# Nanobody changes against a helix-turn-helix transcriptional regulator from Bacilli

Target sequence: MIYQRIKKLADLNEVSIYRVERDSGLSNGAISKWGRTANQTPSSESLKKVADYFGVSVDFLLDSKQKNKVMK

Starting nanobody, numbered sequentially along the chain: EVQLVESGGGLVQAGGSLRLSCVASGITLSGHINAWYRQPPGNERDWVATIARRGIFYADSVKGRFTVSRDNAKNTLYLQMNSLEPEDTATYYCWDQPANIWGQGTLVTVSS

In silico complex, binder last:
Amino acid sequence: MIYQRIKKLADLNEVSIYRVERDSGLSNGAISKWGRTANQTPSSESLKKVADYFGVSVDFLLDSKQKNKVMK
Amino acid sequence: EVQLVESGGGLVQAGGSLRLSCVASGITLSGHINAWYRQPPGNERDWVATIARRGIFYADSVKGRFTVSRDNAKNTLYLQMNSLEPEDTATYYCWDQPANIWGQGTLVTVSS
Repeated sequence: MIYQRIKKLADLNEVSIYRVERDSGLSNGAISKWGRTANQTPSSESLKKVADYFGVSVDFLLDSKQKNKVMK
Repeated sequence: EVQLVESGGGLVQAGGSLRLSCVASGITLSGHINAWYRQPPGNERDWVATIARRGIFYADSVKGRFTVSRDNAKNTLYLQMNSLEPEDTATYYCWDQPANIWGQGTLVTVSS
């Protein structure tokens, strides 16, 4: 869920998840883990770092509503 | 050397419109992630809108009323604000990634 949203933002900005992790100040593989295990819940601090990298809000990253987005 | 300068703020009545500009110098905005944030008096800075390499995103509170755009020839980011409400009163800041710099802000006051 959150991984897919971050992956989409990375793709729209033509950057790899690895680049996002490093430039956001996360450990290598942190974001990738969120996509692989059901019990991997990102901390609020980690979400803030990713939101700041993309210039959006944490609420935007967490948006689970099934609405049309301008992301495409 | 590298700076972002916002302008276009002012006093406007509710229901009115303003267009903010953010002129960049020392960097080129094309291909960057640019965003508008705002800080209401006495409150934290809130995200407003983002224009990425591909895609444009808005906070729910401004969606349908605000439009972000970028003119690469003028190296300028814009925020068109329509149907303004008193709750939109804030100092508006532009931001650039990867430079990770902020402008000094432009005050928008919306009177009821």

All structures and binding outcomes here were predicted on a computer, and none was measured.

## p.Gly55Arg

The first candidate, p.Gly55Arg in CDR2, reduced predicted binding. The glycine had only grazed target Val70 and Met71, whereas arginine packed against Leu12 and Val70. However, binder Arg54 lost its backbone hydrogen bond with target Leu12, and binder Arg53 stopped packing on Asn13. Glycine may have allowed a loop shape that supported those contacts. The starting design remained the running best.

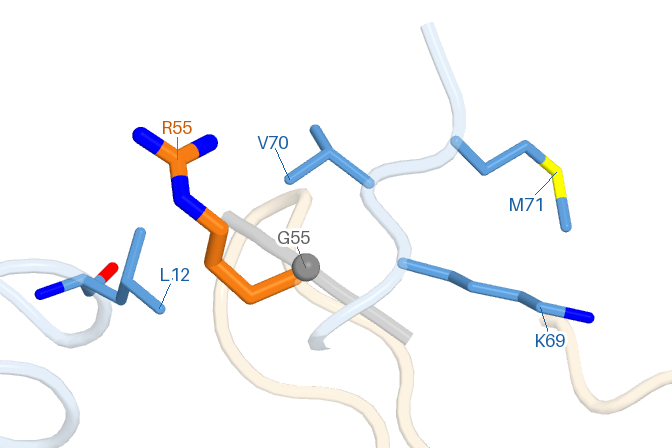
p.Gly55Arg near target Leu12, Val70 and Met71, with the old side chain gray, the new one orange and target residues blue. Throughout, dashed lines are the polar contacts of just the one model drawn; the discussion ignores those that don't recur across predictions.

## p.Arg54Lys

Also in CDR2, p.Arg54Lys was predicted to be harmless. Like arginine, lysine packed on target Leu12 and made a backbone-to-backbone hydrogen bond with it. It also packed on Glu14 and formed a salt bridge there, but this brought no clear gain, and the change was not kept.

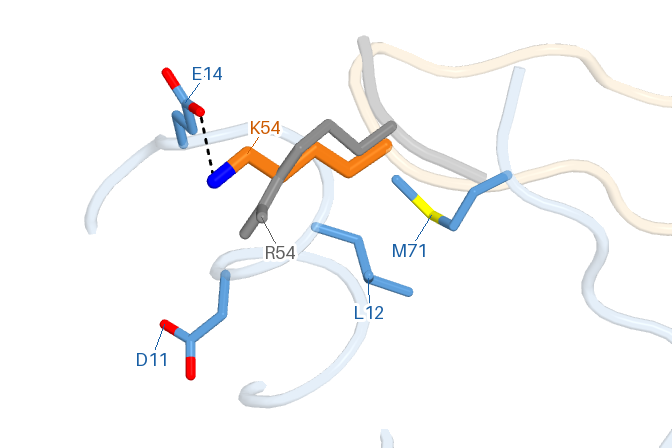
p.Arg54Lys with target Asp11, Leu12 and Glu14.

## p.Arg53Lys/p.Ile56Val

The modelled interface improved with the CDR2 pair p.Arg53Lys/p.Ile56Val. Lys53 preserved arginine's backbone hydrogen bond to target Asn13 and its packing on Asn13 and Glu14, and added a salt bridge to Glu14. Binder Ile56 had just brushed target Met71, while valine had no consistent contact. The charge pairing might have helped, but neither change was tested alone. This candidate became the running best.

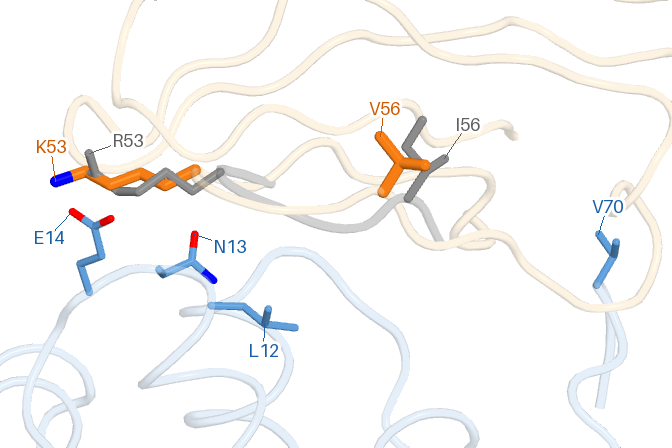
p.Arg53Lys/p.Ile56Val with target Leu12, Asn13, Glu14 and Val70.

## p.Ala35Phe

In CDR1, p.Ala35Phe was predicted to be very harmful. The alanine had sat at the edge of contact with target Gly55, and with phenylalanine the model found no reliable way to place the binder. There was probably too little room for a ring so close to the target backbone. The change was dropped.

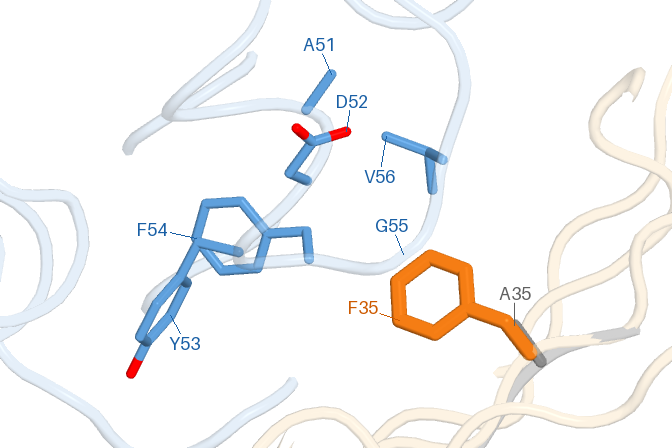
p.Ala35Phe laid onto the earlier design's pose, near target Tyr53, Phe54 and Gly55.

## p.Arg54Lys on the Lys53/Val56 background

Tried on the new running best, p.Arg54Lys left predicted binding essentially unchanged. Here arginine already had a salt bridge to target Glu14, along with its Leu12 contacts and a hydrogen bond to the Asp11 backbone. Lysine gave up the Asp11 bond, kept the rest and added packing on Glu14. Either long, positive side chain seemed to serve, and arginine stayed.

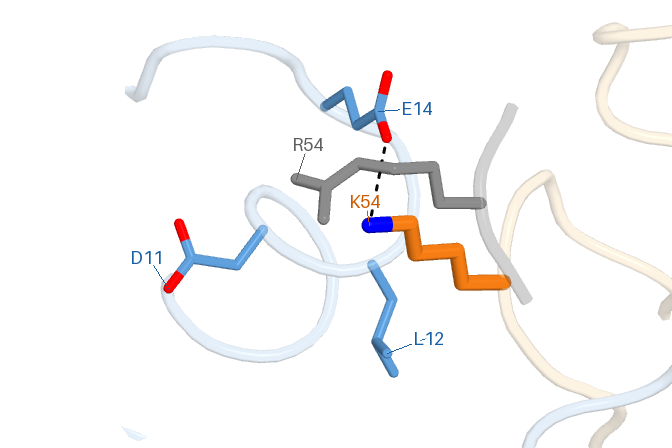
p.Arg54Lys beside target Asp11, Leu12 and Glu14.

## p.Thr50His/p.Arg54Met

The modelled interaction got much weaker with p.Thr50His/p.Arg54Met, both in CDR2, and no dependable binding arrangement emerged. Thr50 had hydrogen-bonded to the backbone of target Gly55, where histidine may have been too bulky. Methionine, being neutral, could not replace Arg54's salt bridge to target Glu14. Either or both could have been responsible, and neither was kept.

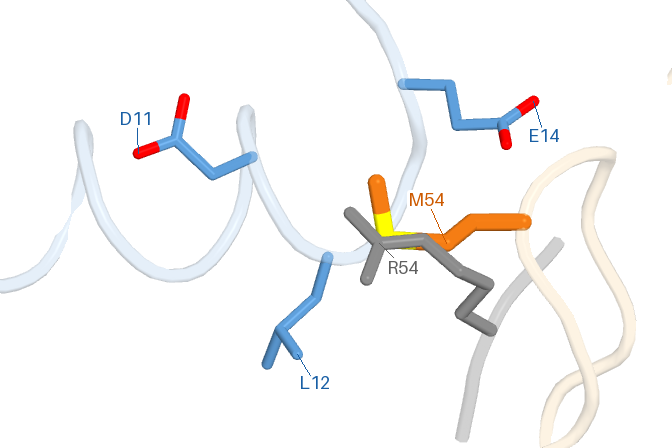
The p.Arg54Met change with target Asp11, Leu12 and Glu14.

## p.Ala59Gly

Predicted binding was about the same after p.Ala59Gly, at the far end of CDR2. Neither residue made lasting contact with the target, so removing the methyl group apparently cost little. The running best kept its alanine.

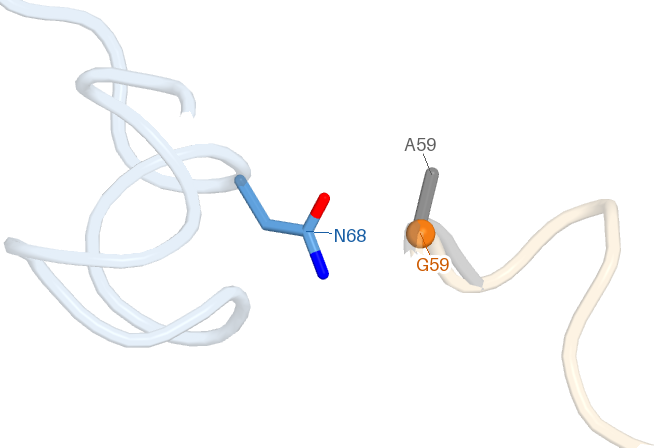
p.Ala59Gly with target Asn68.

## p.Gln97Thr

With p.Gln97Thr in CDR3, the modelled interface deteriorated sharply. Glutamine had packed against target Tyr53, but the threonine candidate could not be positioned with confidence. A shorter, branched side chain may have been unable to reach the tyrosine in the same way. Gln97 was retained.

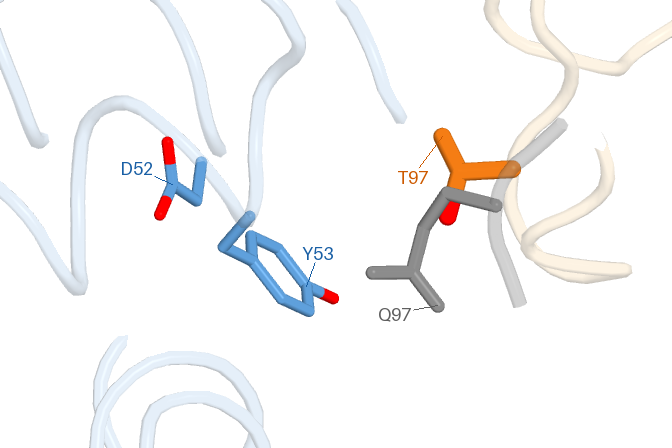
p.Gln97Thr near target Asp52 and Tyr53.

## p.Trp95Phe

Another CDR3 change, p.Trp95Phe, greatly reduced predicted binding. Tryptophan had lain against target Phe54 and Gly55, whereas phenylalanine only skimmed Asp52. Glycine leaves the backbone exposed to a flat ring, and the broad indole presumably covered that surface as a smaller ring could not. The tryptophan stayed.

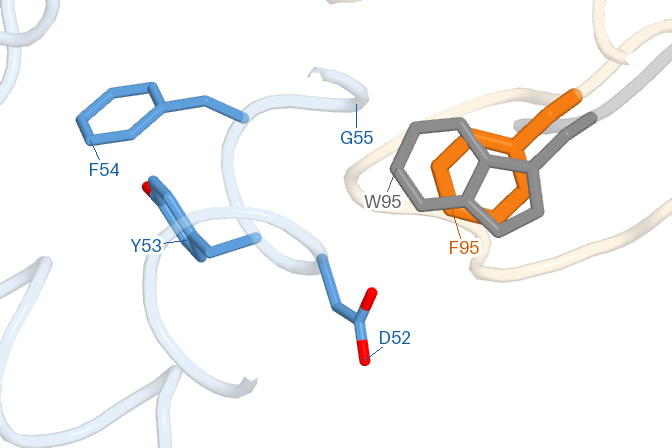
p.Trp95Phe with target Asp52, Phe54 and Gly55.

## p.Thr50Asn

The modelled interaction got weaker with p.Thr50Asn in CDR2. Threonine's hydrogen bond to the target Gly55 backbone gave way to one from asparagine to the Phe54 backbone, plus packing on Val56. Binder Ala35 and Trp47 also gained packing on target Gly55. The added contacts did not compensate, which suggested that the position of the hydrogen bond mattered. The candidate was set aside.

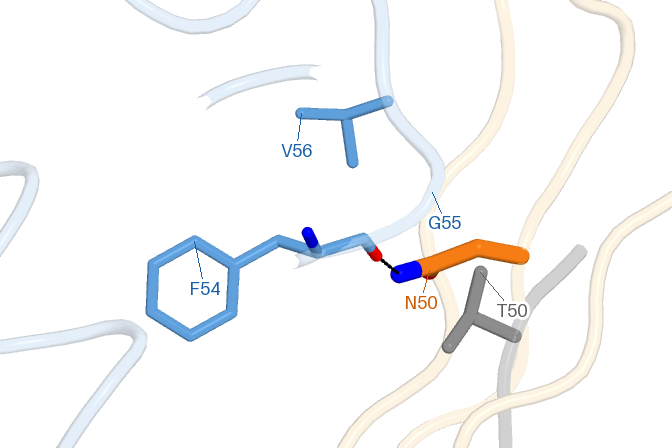
p.Thr50Asn with target Phe54, Gly55 and Val56.

## p.Ala35Val

Predicted binding fell steeply with p.Ala35Val in CDR1. Alanine had been in marginal contact with target Gly55, and valine, like phenylalanine before it, yielded no trustworthy complex. Even a modest increase in bulk seemed too much here, so alanine remained.

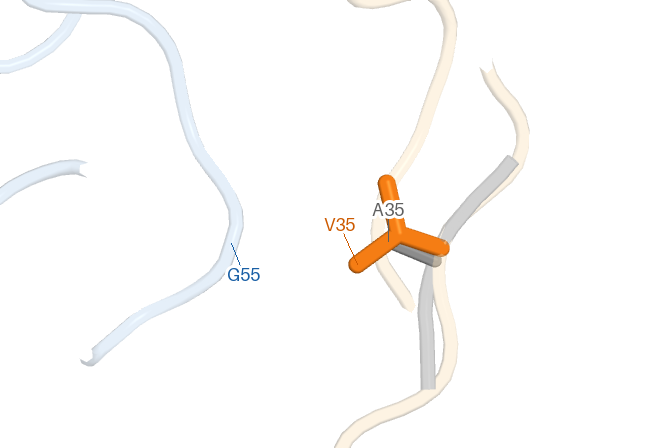
p.Ala35Val next to target Gly55.

## p.Arg54His/p.Ala59Tyr

The CDR2 pair p.Arg54His/p.Ala59Tyr was predicted to be strongly harmful. The binder shifted, and His54 packed on target Asp23 and Tyr53, replacing arginine's contacts with Asp11, Leu12 and Glu14. Tyr59 lightly touched target Leu12, where alanine had made no stable contact. Losing the long cation was a plausible cause, though the added tyrosine could also have contributed. Both changes were discarded.

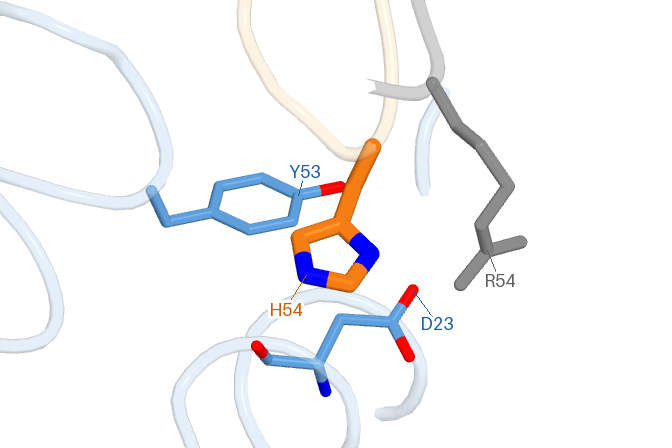
p.Arg54His with target Asp23 and Tyr53, the old binder laid onto the new pose.

## p.Gln97Met

The modelled interface deteriorated badly with p.Gln97Met in CDR3. The binder moved, and glutamine's packing on target Tyr53 dwindled to glancing contacts with Asp52 and Tyr53. Methionine has similar reach, so length alone appeared insufficient. The polar amide probably mattered too, as it had hydrogen-bonded to the Tyr53 backbone in the starting design. The running best stood.

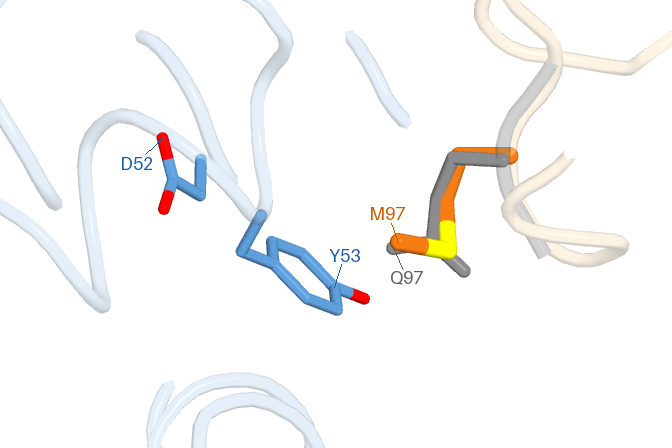
p.Gln97Met beside target Asp52 and Tyr53.

## p.Arg54Val

On its own, p.Arg54Val in CDR2 made the modelled interaction far weaker, leaving no convincing placement on the target. Valine is short and uncharged, so it could offer neither arginine's salt bridge to target Glu14 nor a side-chain bond to the Asp11 backbone. Its branching may also have disturbed the backbone pairing with Leu12. It was not carried forward.

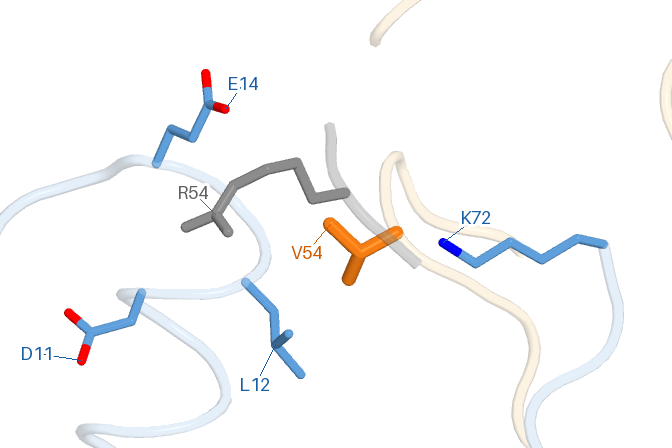
p.Arg54Val near target Asp11, Leu12 and Glu14.

## p.Arg54Tyr

At the same position, p.Arg54Tyr reduced predicted binding by a wide margin. In a shifted complex, tyrosine traded arginine's polar contacts for packing on target Leu9, Leu12, Asn13 and Phe54 and a hydrogen bond to the Phe54 backbone. Meanwhile, binder Lys53 lost its hold on target Asn13, and framework Trp47 left target Phe60. The ring seemed to gain its contacts at the expense of the wider interface, and arginine was retained.

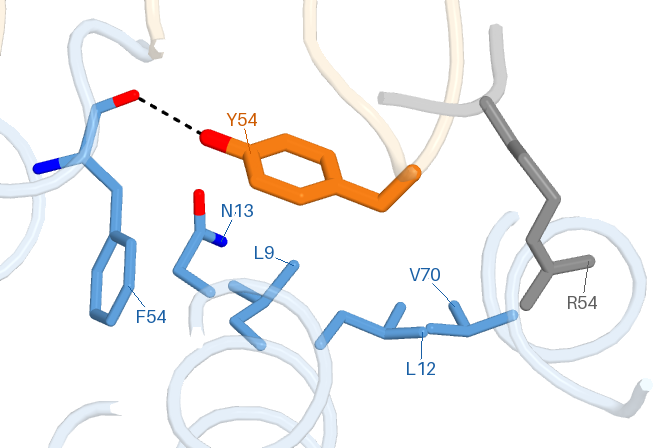
p.Arg54Tyr with target Leu9, Leu12, Asn13 and Phe54, the old binder laid onto the new pose.

## p.Gln97Leu

In CDR3, p.Gln97Leu was predicted to be highly harmful. Where glutamine had rested on target Tyr53, leucine gave no credible bound arrangement. Together with threonine and methionine, this suggested a need for both reach and a polar tip. The running best did not change.

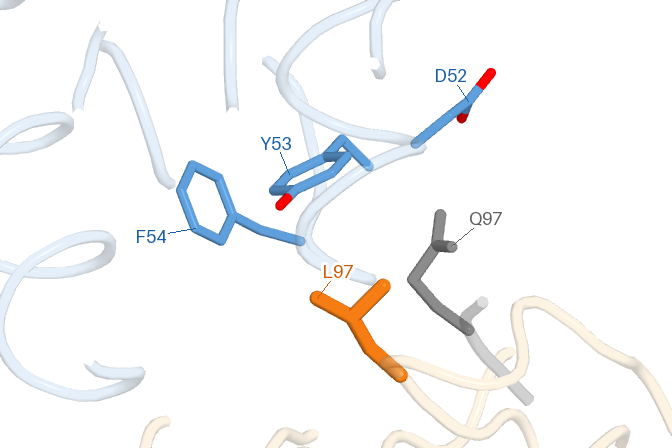
p.Gln97Leu with target Asp52, Tyr53 and Phe54.

## p.Ala52Phe

Predicted binding was improved by p.Ala52Phe in CDR2. Alanine had scarcely reached target Asn13, while phenylalanine packed against Leu9, Leu12 and Phe54. These nonpolar helix residues suit an aromatic ring, which likely filled space that the methyl group had left empty. This candidate became the running best.

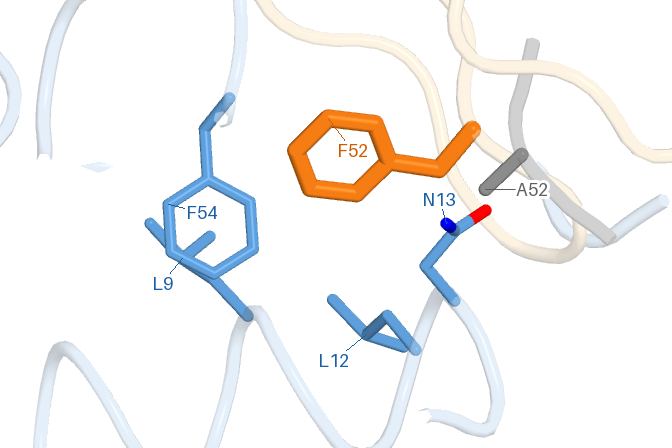
p.Ala52Phe with target Leu9, Leu12, Asn13 and Phe54.

## p.Phe52Trp/p.Phe57Val

Combining p.Phe52Trp/p.Phe57Val in CDR2 made the modelled interaction much weaker, and the binder could not be placed reliably. Both phenylalanines had packed on target Leu9 and Leu12, with Phe52 also meeting target Phe54 and Phe57 meeting target Phe60. Tryptophan might have overfilled one site, or valine underfilled the other, and this candidate alone could not distinguish them. The pair was dropped.

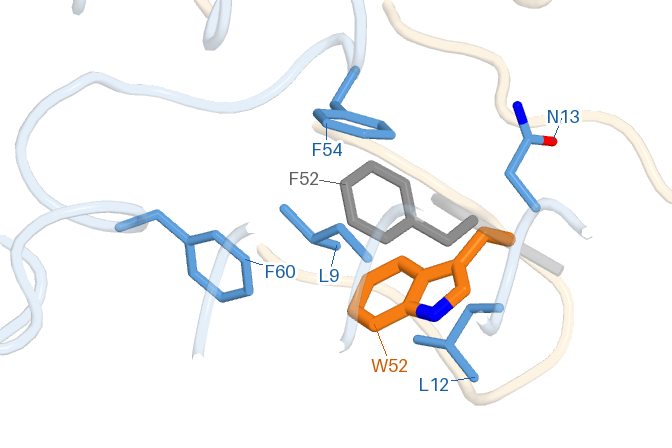
The p.Phe52Trp change with target Leu9, Leu12, Phe54 and Phe60.

## p.Phe57Val

With p.Phe57Val alone, the modelled interface improved. Valine still packed on target Leu9 and Phe60 but no longer on Leu12. Binder Tyr37 gained a hydrogen bond to the target Gly55 backbone, Lys53 gained a backbone-to-backbone bond with Leu12, and Arg54 gained packing on Glu14. In exchange, Lys53 lost its Glu14 salt bridge and Thr50 its packing on Gly55.

With Phe52 already covering target Leu12, a smaller neighbour may have let the loop settle more closely. The result also pointed to Trp52 as the likely problem in the preceding pair. The valine was kept.

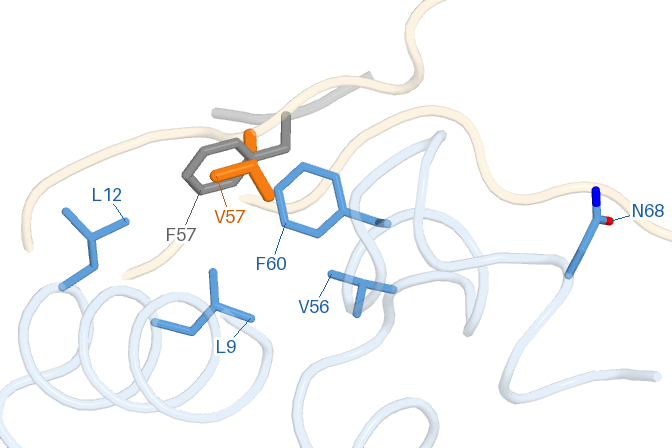
p.Phe57Val with target Leu9, Leu12 and Phe60.

## The resulting design

The best design overall carried p.Ala52Phe/p.Arg53Lys/p.Ile56Val/p.Phe57Val, all in CDR2. Its predicted binding was greatly improved over the start, and its interface was modelled with confidence.

Final sequence: EVQLVESGGGLVQAGGSLRLSCVASGITLSGHINAWYRQPPGNERDWVATIFKRGVVYADSVKGRFTVSRDNAKNTLYLQMNSLEPEDTATYYCWDQPANIWGQGTLVTVSS

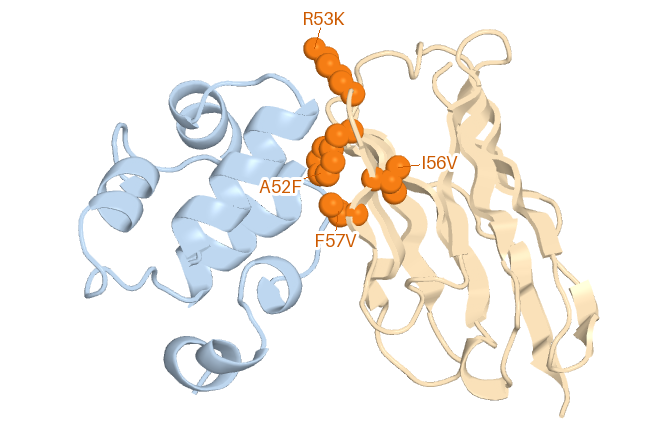
The whole final complex, with the target pale blue, the binder pale orange and side chains that differ from the start as orange spheres.

## What this target wants from a binder

At the hydrophobic patch of target Leu9, Leu12, Phe54 and Phe60, the predictions favored phenylalanine at binder position 52 with a compact valine at 57. Valine was only tested after the ring at 52 had been introduced, so its benefit may depend on that context.

Along target Leu12, Asn13 and Glu14, they favored backbone hydrogen bonds from binder positions 53 and 54, with glycine preferred over arginine at 55. Position 54 did best with a long, positive side chain, either arginine or lysine. Lys53 and Val56 were predicted to help as a pair, although Lys53's salt bridge did not persist.

Around target Tyr53, Phe54 and Gly55, the models preferred the binder's small Ala35, the hydroxyl of Thr50, the broad ring of Trp95 and the amide of Gln97, which hydrogen-bonded to the Tyr53 backbone in the final design. Binder Tyr37 and Trp47 bonded to the target Gly55 backbone, Trp47 also covered Val56, Ser57 and Phe60, and Ile33 packed on Asn13 and Phe54, but these binder positions were never varied.

The predictions argued against added bulk at binder position 35, asparagine at 50, valine or tyrosine at 54, a smaller ring at 95, shorter or nonpolar residues at 97, and probably tryptophan at 52. They also disfavored new contacts that came at the cost of the backbone hydrogen bonds to target Leu12, Asn13 and Gly55.